The starting design is a nanobody modelled against an archaeal addiction module toxin of the RelE/StbE family. Its CDR3 runs alongside a target strand, while its CDR2 rests on the neighboring helices.

Target sequence: MSFDIVLTAESEKFIKKCDKQIRNRIIKSLRKLEKEPESGKPLTSILTGLWSLRIGGYRAIYQIKNSELIVVVIKIGHRKNVY

Starting nanobody: EVQLQASGGGLVQAGGSLRLSCAASGRTIDRLVVAWFRQAPGKEREFVTAIEGYTGSTSYTDSVKGRFTISRDNAKNTVYLEMNSLKPEDTAVYYCATTKRPTISVSPTLARYDYWGQGTQVTVSS

Predicted complex (target, then binder):
């Protein structure tokens, strides 16, 4: 069973600003969620229901929509700044 | 909103080649997934191939692997389907389609595509 990885406008904006090497690394890491959407870290407290994936010095915040078989990448940023 | 125009179809003998074009207007498609589907008479529309816009990654249905090549020319806002070694079973109306939301995932599922072009007929005679 495979999930489609969908980007929000904010996530797309971040990826467009990255140079090619960083962009490809981020995309490659996000595509691992296609088969393993729960491979990230589930978030707690006010962020319950969201997930975090570490990508080197970067972090993606995402939501799994199981009924639609999609992963929505809500935000991508530097690890210390993405929350 | 985007408008897609598929063209390049025609009649060709088995073993021959054709190049289809999917030209987009109204919006650039360089970050969108673009796919080709085909529909033979009396059959459901089926996935052929797709290309995503961020890395250029492609997917092909098994029956066309090695014979068909999808490519993208962002300067012309156009996606191409190069079809070689054509067989009578490739006879169909070919449609191109794209998404309204950015995705990095190539999907063979019709419901994942929001905008569709008019089809172009490909007929392969034996």

Numbering is sequential along each chain, not by an antibody scheme. Binder Pro102 and Ile104 pair backbone to backbone with target Leu7 and Ile5, flanked by binder Tyr54 on the helices and binder Arg112 at target Asp4. All structures and binding effects here come from computation, and none is an experimental observation.

Each mutant is made from, and compared with, the working design, which is the best so far. Substituted positions always belong to the binder, and the residues they contact belong to the target.

What does Arg101→Ile + Thr103→Val + Ser105→Lys do? Arg101 has no stable partner. Thr103 and Ser105 hydrogen-bond to the target Ile5 backbone, and Ser105 also touches Asp4 and bonds to Glu34.

Prediction: The modelled interface deteriorates sharply, and the binder cannot be placed reliably. Removing two hydroxyls beside the target strand may undermine the pairing. The mutant is discarded.

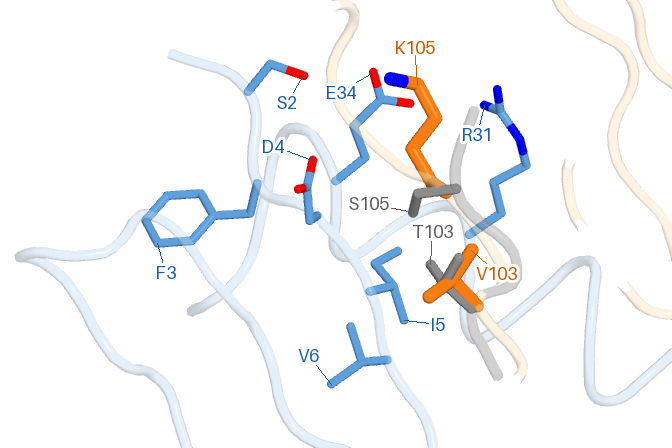
Ser105→Lys and Thr103→Val near target Asp4, Ile5 and Glu34, with old side chains gray, new ones orange and target residues blue. In every panel, a dashed line is a polar contact in that particular model; a bond that most other predictions lack is treated as absent in the text.

How does Ser105→Arg + Ser107→Asn fare? Ser105 links target Ile5 and Glu34, while Ser107 only grazes Asp4.

Prediction: The pair is computed to be unfavorable and is dropped. Arg105 forms a salt bridge with target Glu34, and Asn107 bonds to Ser2 and Asp4. Losses elsewhere may outweigh these gains: binder Thr55 leaves target Ile27, and binder Arg112 loses its bond to Leu69.

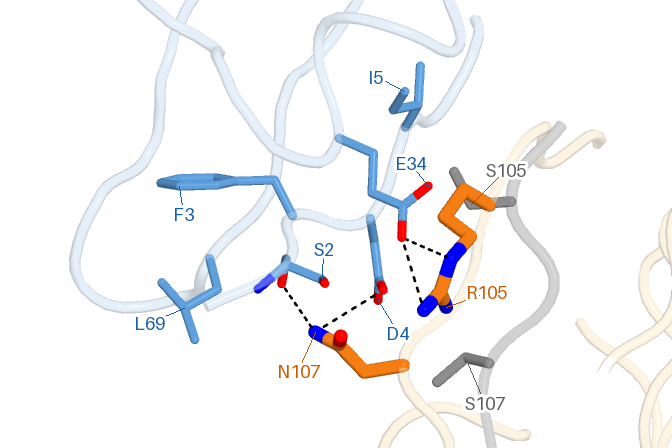
Ser105→Arg and Ser107→Asn with target Ser2, Asp4, Ile5 and Glu34.

What about Arg101→Lys, where the arginine has no lasting target contact?

Prediction: Computed binding is essentially unchanged, so arginine stays. Lysine keeps the positive charge and leans on target Val6, apparently to little effect.

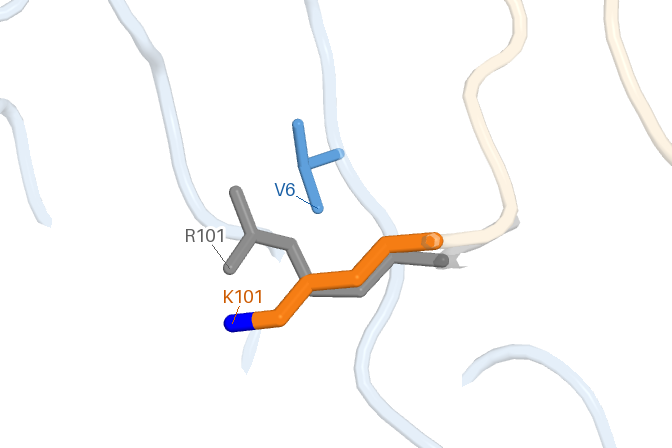
Arg101→Lys beside target Val6.

What follows from Thr103→Gly + Ile104→Val + Ser107→Arg? Thr103 bonds to target Ile5, Ile104 nestles among Ile5, Leu7, Ile27, Leu30 and Arg31, and Ser107 brushes Asp4.

Prediction: This is expected to weaken binding and is not kept. Arg107 gains a salt bridge to target Asp4, but Gly103 lacks the Ile5 bond and Val104 no longer reaches Leu7 or Leu30. A less well filled hydrophobic patch is one plausible cost.

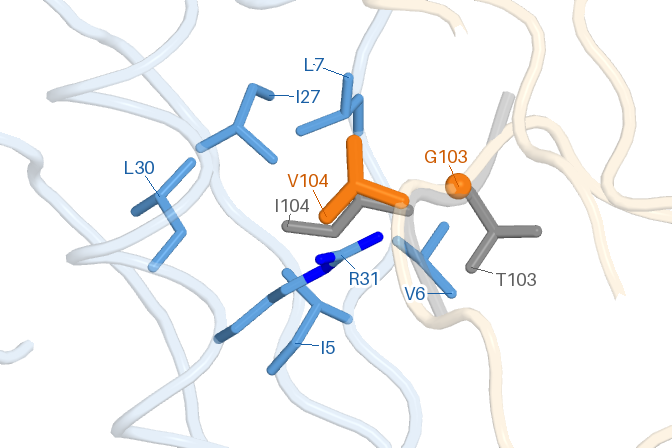
Ile104→Val and Thr103→Gly with target Ile5, Leu7, Ile27 and Leu30.

What happens with Arg112→Glu? The arginine forms a salt bridge with target Asp4 and hydrogen-bonds to the backbones of Glu68 and Leu69.

Prediction: The modelled interface deteriorates, and arginine is retained. Glu112 finds no stable partner, the binder shifts, and its Tyr54 loses target Glu12, Ile15 and Ile27. An aspartate and backbone carbonyls suit a positive hydrogen-bond donor, so glutamate probably removes an anchor for the whole pose.

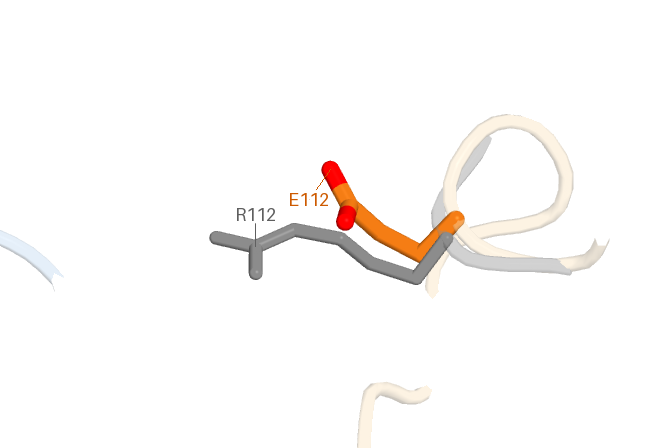
Arg112→Glu, with the earlier binder laid onto the mutant's pose and no target residue near enough to draw.

How does Tyr54→Pro + Ile104→Gly + Ser107→Glu compare? Tyr54 touches target Leu7, Ile15 and Ile27 and bonds to Glu12, Ile104 fills the hydrophobic patch, and Ser107 lies near Asp4.

Prediction: It is computed to be highly unfavorable, with no dependable placement, and is discarded. Stripping two large side chains likely removes much of the nonpolar contact, and Glu107 may repel target Asp4.

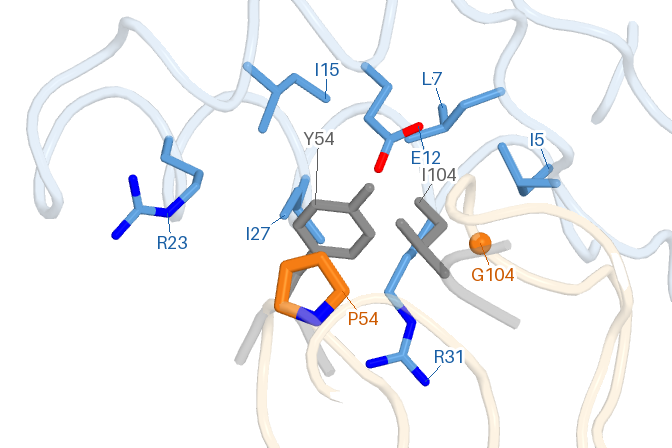
Ile104→Gly and Tyr54→Pro laid onto the earlier pose, with target Ile5, Leu7, Glu12 and Ile27.

What does Pro102→Leu do? The proline pairs with the backbone of target Leu7 and rests against Glu12.

Prediction: The substitution is predicted to strengthen binding greatly, and this mutant becomes the working design. Leu102 has the same partners, so the contacts alone do not explain the gain. Release from the proline ring might let the backbone pair more comfortably.

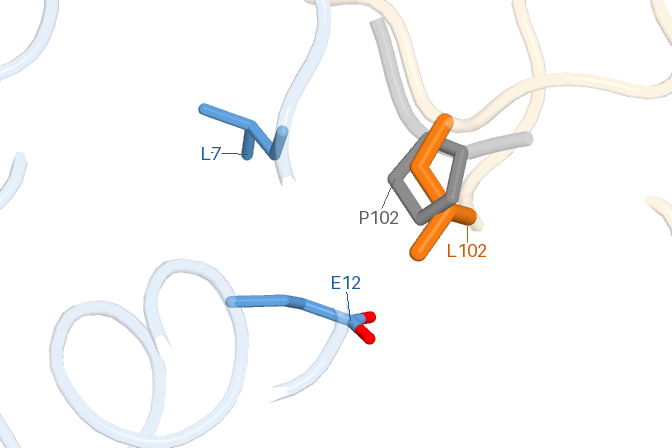
Pro102→Leu with target Leu7 and Glu12.

What comes of Tyr54→Ala + Thr55→Asn? Tyr54 now lies against target Leu7, Glu12 and Ile27, bonding to Glu12, and Thr55 touches Ile27.

Prediction: The modelled interface deteriorates severely, and neither substitution is kept. Ala54 retains only target Ile27, Asn55 merely skims Asn24 and Ile27, and binder Arg112 loses its Leu69 bond. CDR2 probably covers too little of the helices.

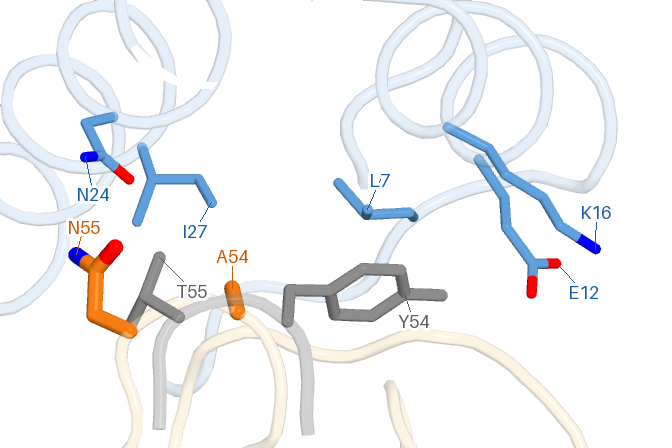
Tyr54→Ala and Thr55→Asn with target Leu7, Glu12, Asn24 and Ile27.

And Leu102→Ile + Val106→Thr? Leu102 pairs with target Leu7 and touches Glu12, while Val106 hardly reaches target Arg31.

Prediction: The modelled interface improves, and both substitutions enter the working design. Ile102 adds packing against target Leu7, and Thr106 hydrogen-bonds to target Arg31. Binder Ile104 gains a backbone bond to that arginine and Ser107 bonds to target Asp4, though Tyr54 leaves Leu7. Threonine offers a hydroxyl in a valine-like shape, which may help, but either substitution could be responsible.

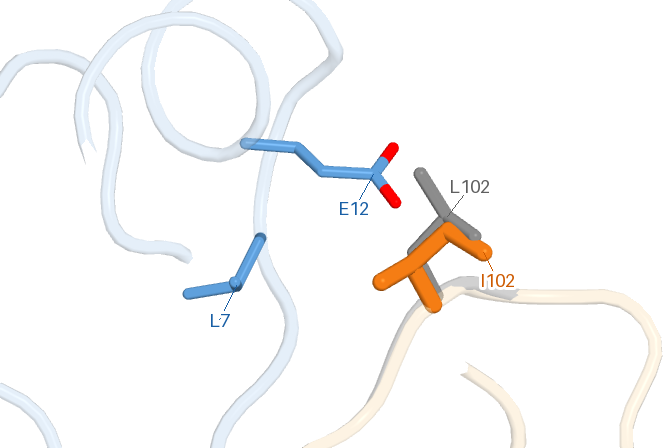
Leu102→Ile with target Leu7 and Glu12.

What is the effect of Tyr54→Gln + Ser107→Gly + Arg112→Gln? Tyr54 now bonds to target Glu12 and spans Ile15, Lys16, Arg23 and Ile27. Ser107 and Arg112 both hold Asp4.

Prediction: This is expected to weaken binding greatly and is set aside. Gln54 touches only target Leu7 and Ile27, Gly107 loses its bond, and Gln112 meets Asp4 without a salt bridge. Binder Arg101 also loses a bridge it has by now formed with target Glu68. Both flanks seem to loosen together.

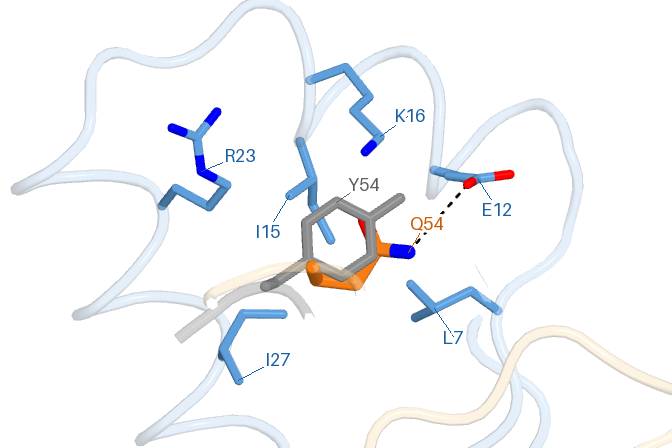
Tyr54→Gln with target Leu7, Glu12, Ile15 and Ile27.

How does Tyr54→Glu + Ile102→Trp fare? Both original residues touch target Glu12, Tyr54 while covering the helices and Ile102 while pairing with Leu7.

Prediction: The pair is computed to be strongly unfavorable and is dropped. Glu54 forms a salt bridge with target Arg23, while Trp102 takes over several of the tyrosine's former partners. The backbone pairings with target Leu7 and Ile5 vanish, and binder Arg31 nears the like charge of target Arg23. The bulky tryptophan may pull CDR3 off the strand.

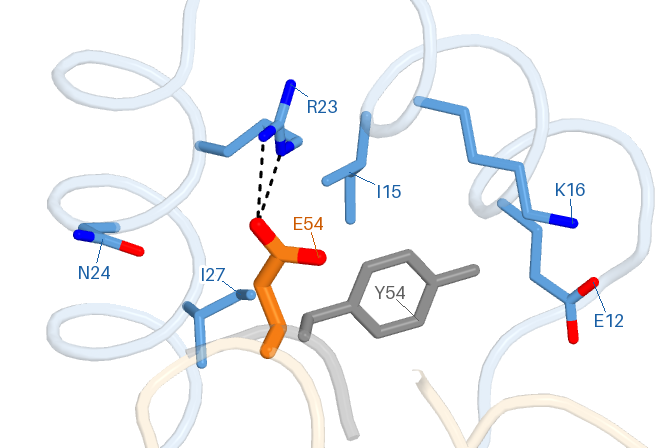
Tyr54→Glu with target Glu12, Arg23, Asn24 and Ile27.

What about Tyr54→Glu + Arg101→Lys + Arg112→Asn? Tyr54 covers the helices, Arg101 touches target Val6 and bridges to Glu68, and Arg112 holds Asp4, Glu68 and Leu69.

Prediction: The modelled interface deteriorates markedly, so the working design stands. Glu54 again bridges to target Arg23, Lys101 keeps only Val6, and Asn112 makes just a hydrogen bond to Asp4. Binder Ile104 and Thr106 lose their bonds to target Arg31. The new charge pair apparently cannot repay these losses.

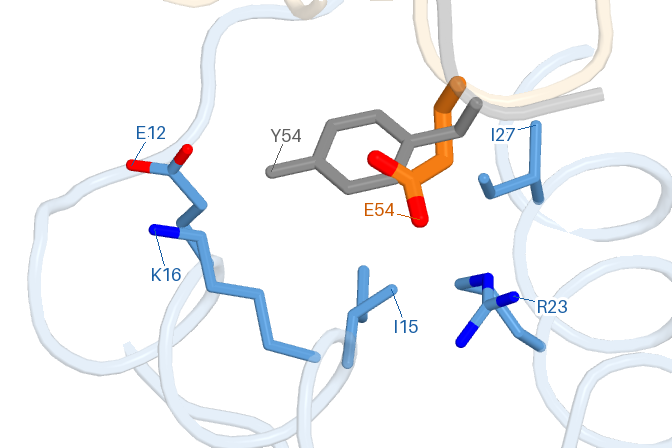
Tyr54→Glu with target Glu12, Lys16, Arg23 and Ile27.

What happens with Ile102→Leu + Ala111→Ser? Ile102 sits against target Leu7 and Glu12, and Ala111 has no regular partner.

Prediction: Modelled binding stays about level, and the mutant is not adopted. Leu102 keeps the backbone pairing but cedes packing against target Leu7 to binder Tyr54, Ser111 stays unengaged, and binder Ser57 and Ser107 lose hydrogen bonds. Either aliphatic residue seems acceptable at 102, hinting that Thr106 contributed to the earlier gain.

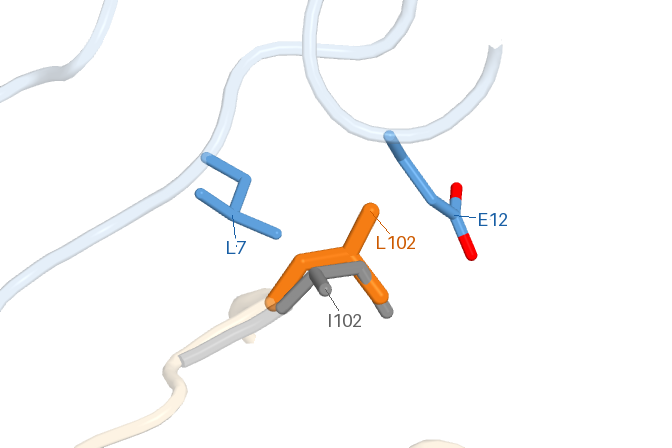
Ile102→Leu with target Leu7 and Glu12.

What does Tyr54→Val + Ile104→Leu do? Tyr54 stretches from target Glu12 to Ile27, and Ile104 occupies the patch around Ile5, Leu7 and Leu30.

Prediction: It is predicted to weaken binding substantially and is discarded. Val54 reaches only target Ile27, while Leu104 keeps its backbone bonds but misses Leu7. Binder Thr55, Ser57 and Arg101 also lose contacts. Shape and reach probably matter here as well as hydrophobicity.

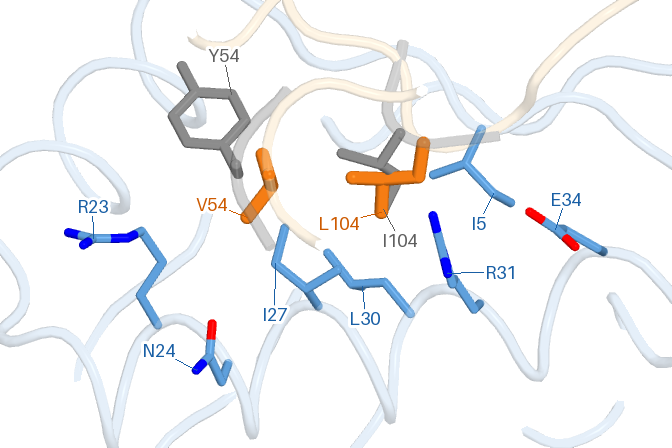
Ile104→Leu and Tyr54→Val with target Ile5, Ile27, Leu30 and Arg31.

How does Arg31→Asn + Thr55→Tyr + Thr106→Glu compare? Binder Arg31, in CDR1, grazes target Glu12 and Lys16. Thr55 touches Asn24 and Ile27, and Thr106 bonds to the target's own Arg31.

Prediction: The combination is computed to be very unfavorable and is not kept. Yet Asn31 bonds to target Glu12, Tyr55 adds Lys28, and Glu106 forms a salt bridge with target Arg31. These contacts leave the result unexplained.

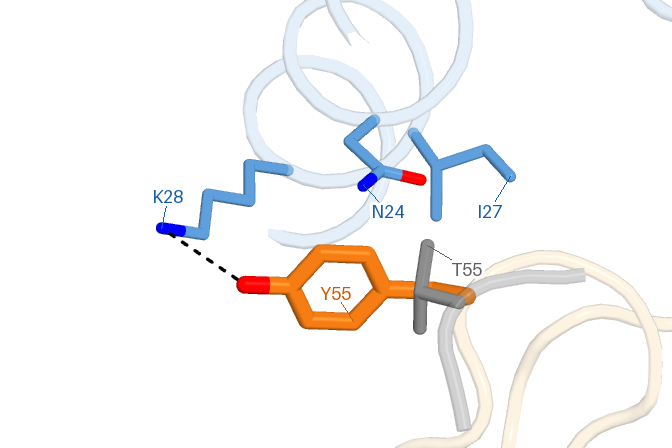
Thr55→Tyr with target Asn24, Ile27 and Lys28.

What follows from Tyr54→His + Thr55→Asn + Arg112→Tyr? Tyr54 and Thr55 share target Ile27 on the helical surface, and Arg112 bridges to Asp4.

Prediction: The modelled interface deteriorates drastically, leaving no trustworthy pose, and the mutant is dropped. Histidine is shorter than tyrosine, and tyrosine lacks arginine's charge, so both flanks may lose their grip.

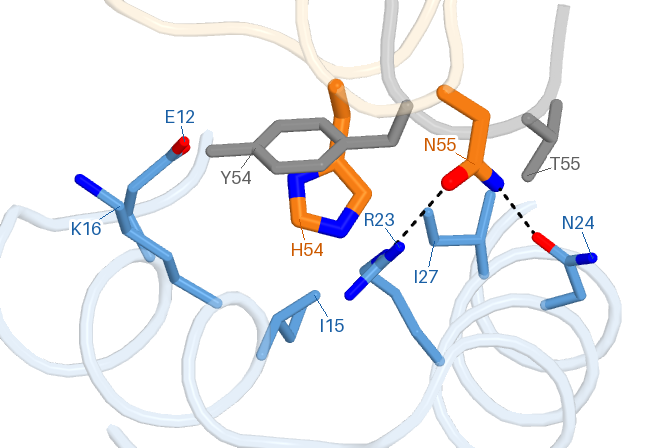
Tyr54→His and Thr55→Asn with target Glu12, Asn24 and Ile27.

What about Tyr54→Leu alone? The tyrosine bonds to target Glu12 and also contacts Ile15, Lys16, Arg23 and Ile27.

Prediction: Leucine is expected to weaken binding, so tyrosine stays. Leu54 touches only target Glu12 and Lys16, with no hydrogen bond. Binder Glu52 gains a salt bridge to target Arg31, but binder Ser57 and Thr106 lose their bonds to it. This isolated substitution suggests that the broad ring, its hydroxyl or both matter.

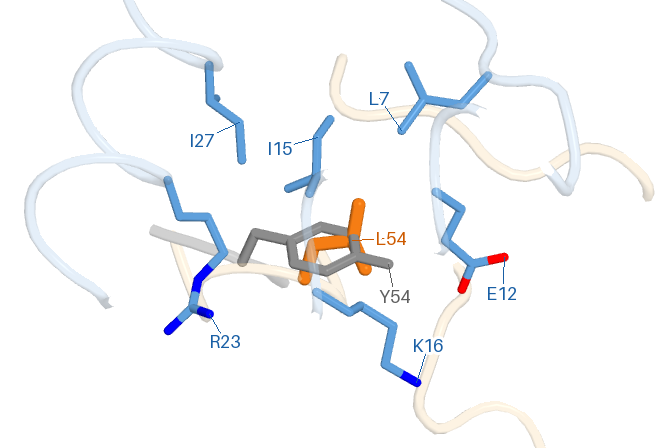
Tyr54→Leu with target Glu12, Ile15, Lys16 and Ile27.

What comes of Thr55→Tyr + Ile102→Asn? Thr55 rests on target Asn24 and Ile27, and Ile102 on Leu7 and Glu12.

Prediction: The pair is computed to be unfavorable and is set aside. Tyr55 again reaches target Lys28, while Asn102 keeps the backbone pairing and trades packing for hydrogen bonds to Leu7 and Glu12. Binder Arg101 moves from target Val6 and Glu68 to Asp4. Taking an amide out of water may cost more than its bonds return, though Tyr55 could also be responsible.

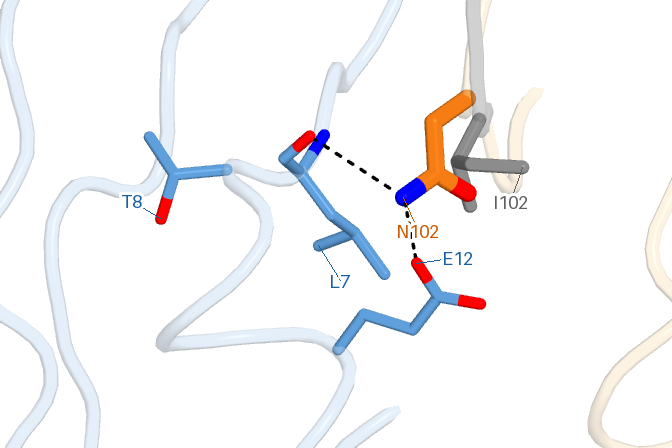
Ile102→Asn with target Leu7, Thr8 and Glu12.

How does Arg31→Ser + Arg101→Ile + Ser105→Thr fare? Binder Arg31 skims target Glu12 and Lys16, Arg101 contacts Val6 and Glu68, and Ser105 touches Asp4 and bonds to Ile5 and Glu34.

Prediction: This mutant is predicted to strengthen binding and becomes the working design. Thr105 preserves serine's hydrogen bonds and adds packing against target Glu34. Ser31 and Ile101 only brush Glu12 and Val6, respectively, and the Glu68 salt bridge is gone. The extra methyl at 105 may help, but the three effects cannot be separated.

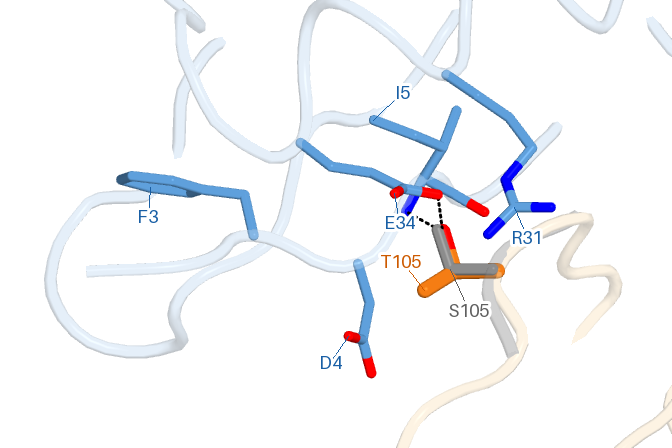
Ser105→Thr with target Asp4, Ile5 and Glu34.

That mutant is the best design overall, with predicted binding far stronger than at the start. It carries Arg31→Ser + Arg101→Ile + Pro102→Ile + Ser105→Thr + Val106→Thr, and its interface is modelled with confidence.

Final nanobody: EVQLQASGGGLVQAGGSLRLSCAASGRTIDSLVVAWFRQAPGKEREFVTAIEGYTGSTSYTDSVKGRFTISRDNAKNTVYLEMNSLKPEDTAVYYCATTKIITITTSPTLARYDYWGQGTQVTVSS

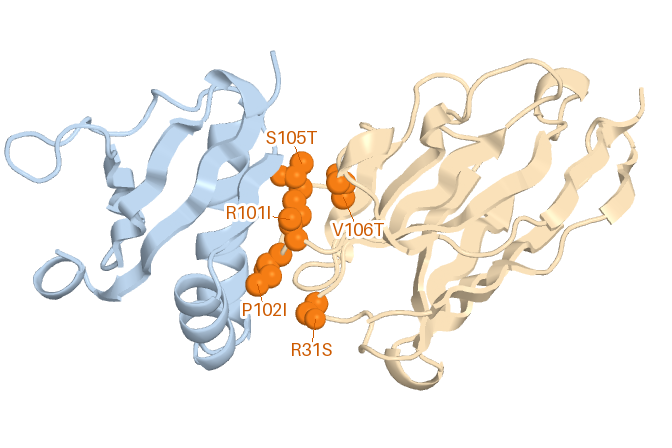
The final complex, with the target pale blue, the binder pale orange and side chains that differ from the start as orange spheres.

What, then, does this target want from a binder? The predictions favor a CDR3 that pairs its backbone with target Ile5 and Leu7, with leucine or isoleucine at binder position 102 and isoleucine filling the hydrophobic patch from 104. Around these they favor small hydroxyl-bearing side chains: Thr103 and Thr105 for the target Ile5 backbone, Thr105 also for Glu34, Ser57 and Thr106 for target Arg31, and Ser107 for Asp4. Support for these small residues comes from contacts and combined substitutions, so it is less direct.

Single substitutions support the two flanking anchors: binder Tyr54, whose ring covers the helices while it bonds to target Glu12, and binder Arg112, whose positive charge meets target Asp4. The binder's arginines at 31 and 101 appear dispensable. The predictions disfavor every tested replacement of Tyr54, Ile104 or Arg112, as well as the mutants with long charged residues at 105 to 107, tryptophan or asparagine at 102, or tyrosine or asparagine at 55, though most of these come with other substitutions. A new salt bridge is a poor computed trade when it costs close packing or backbone pairing.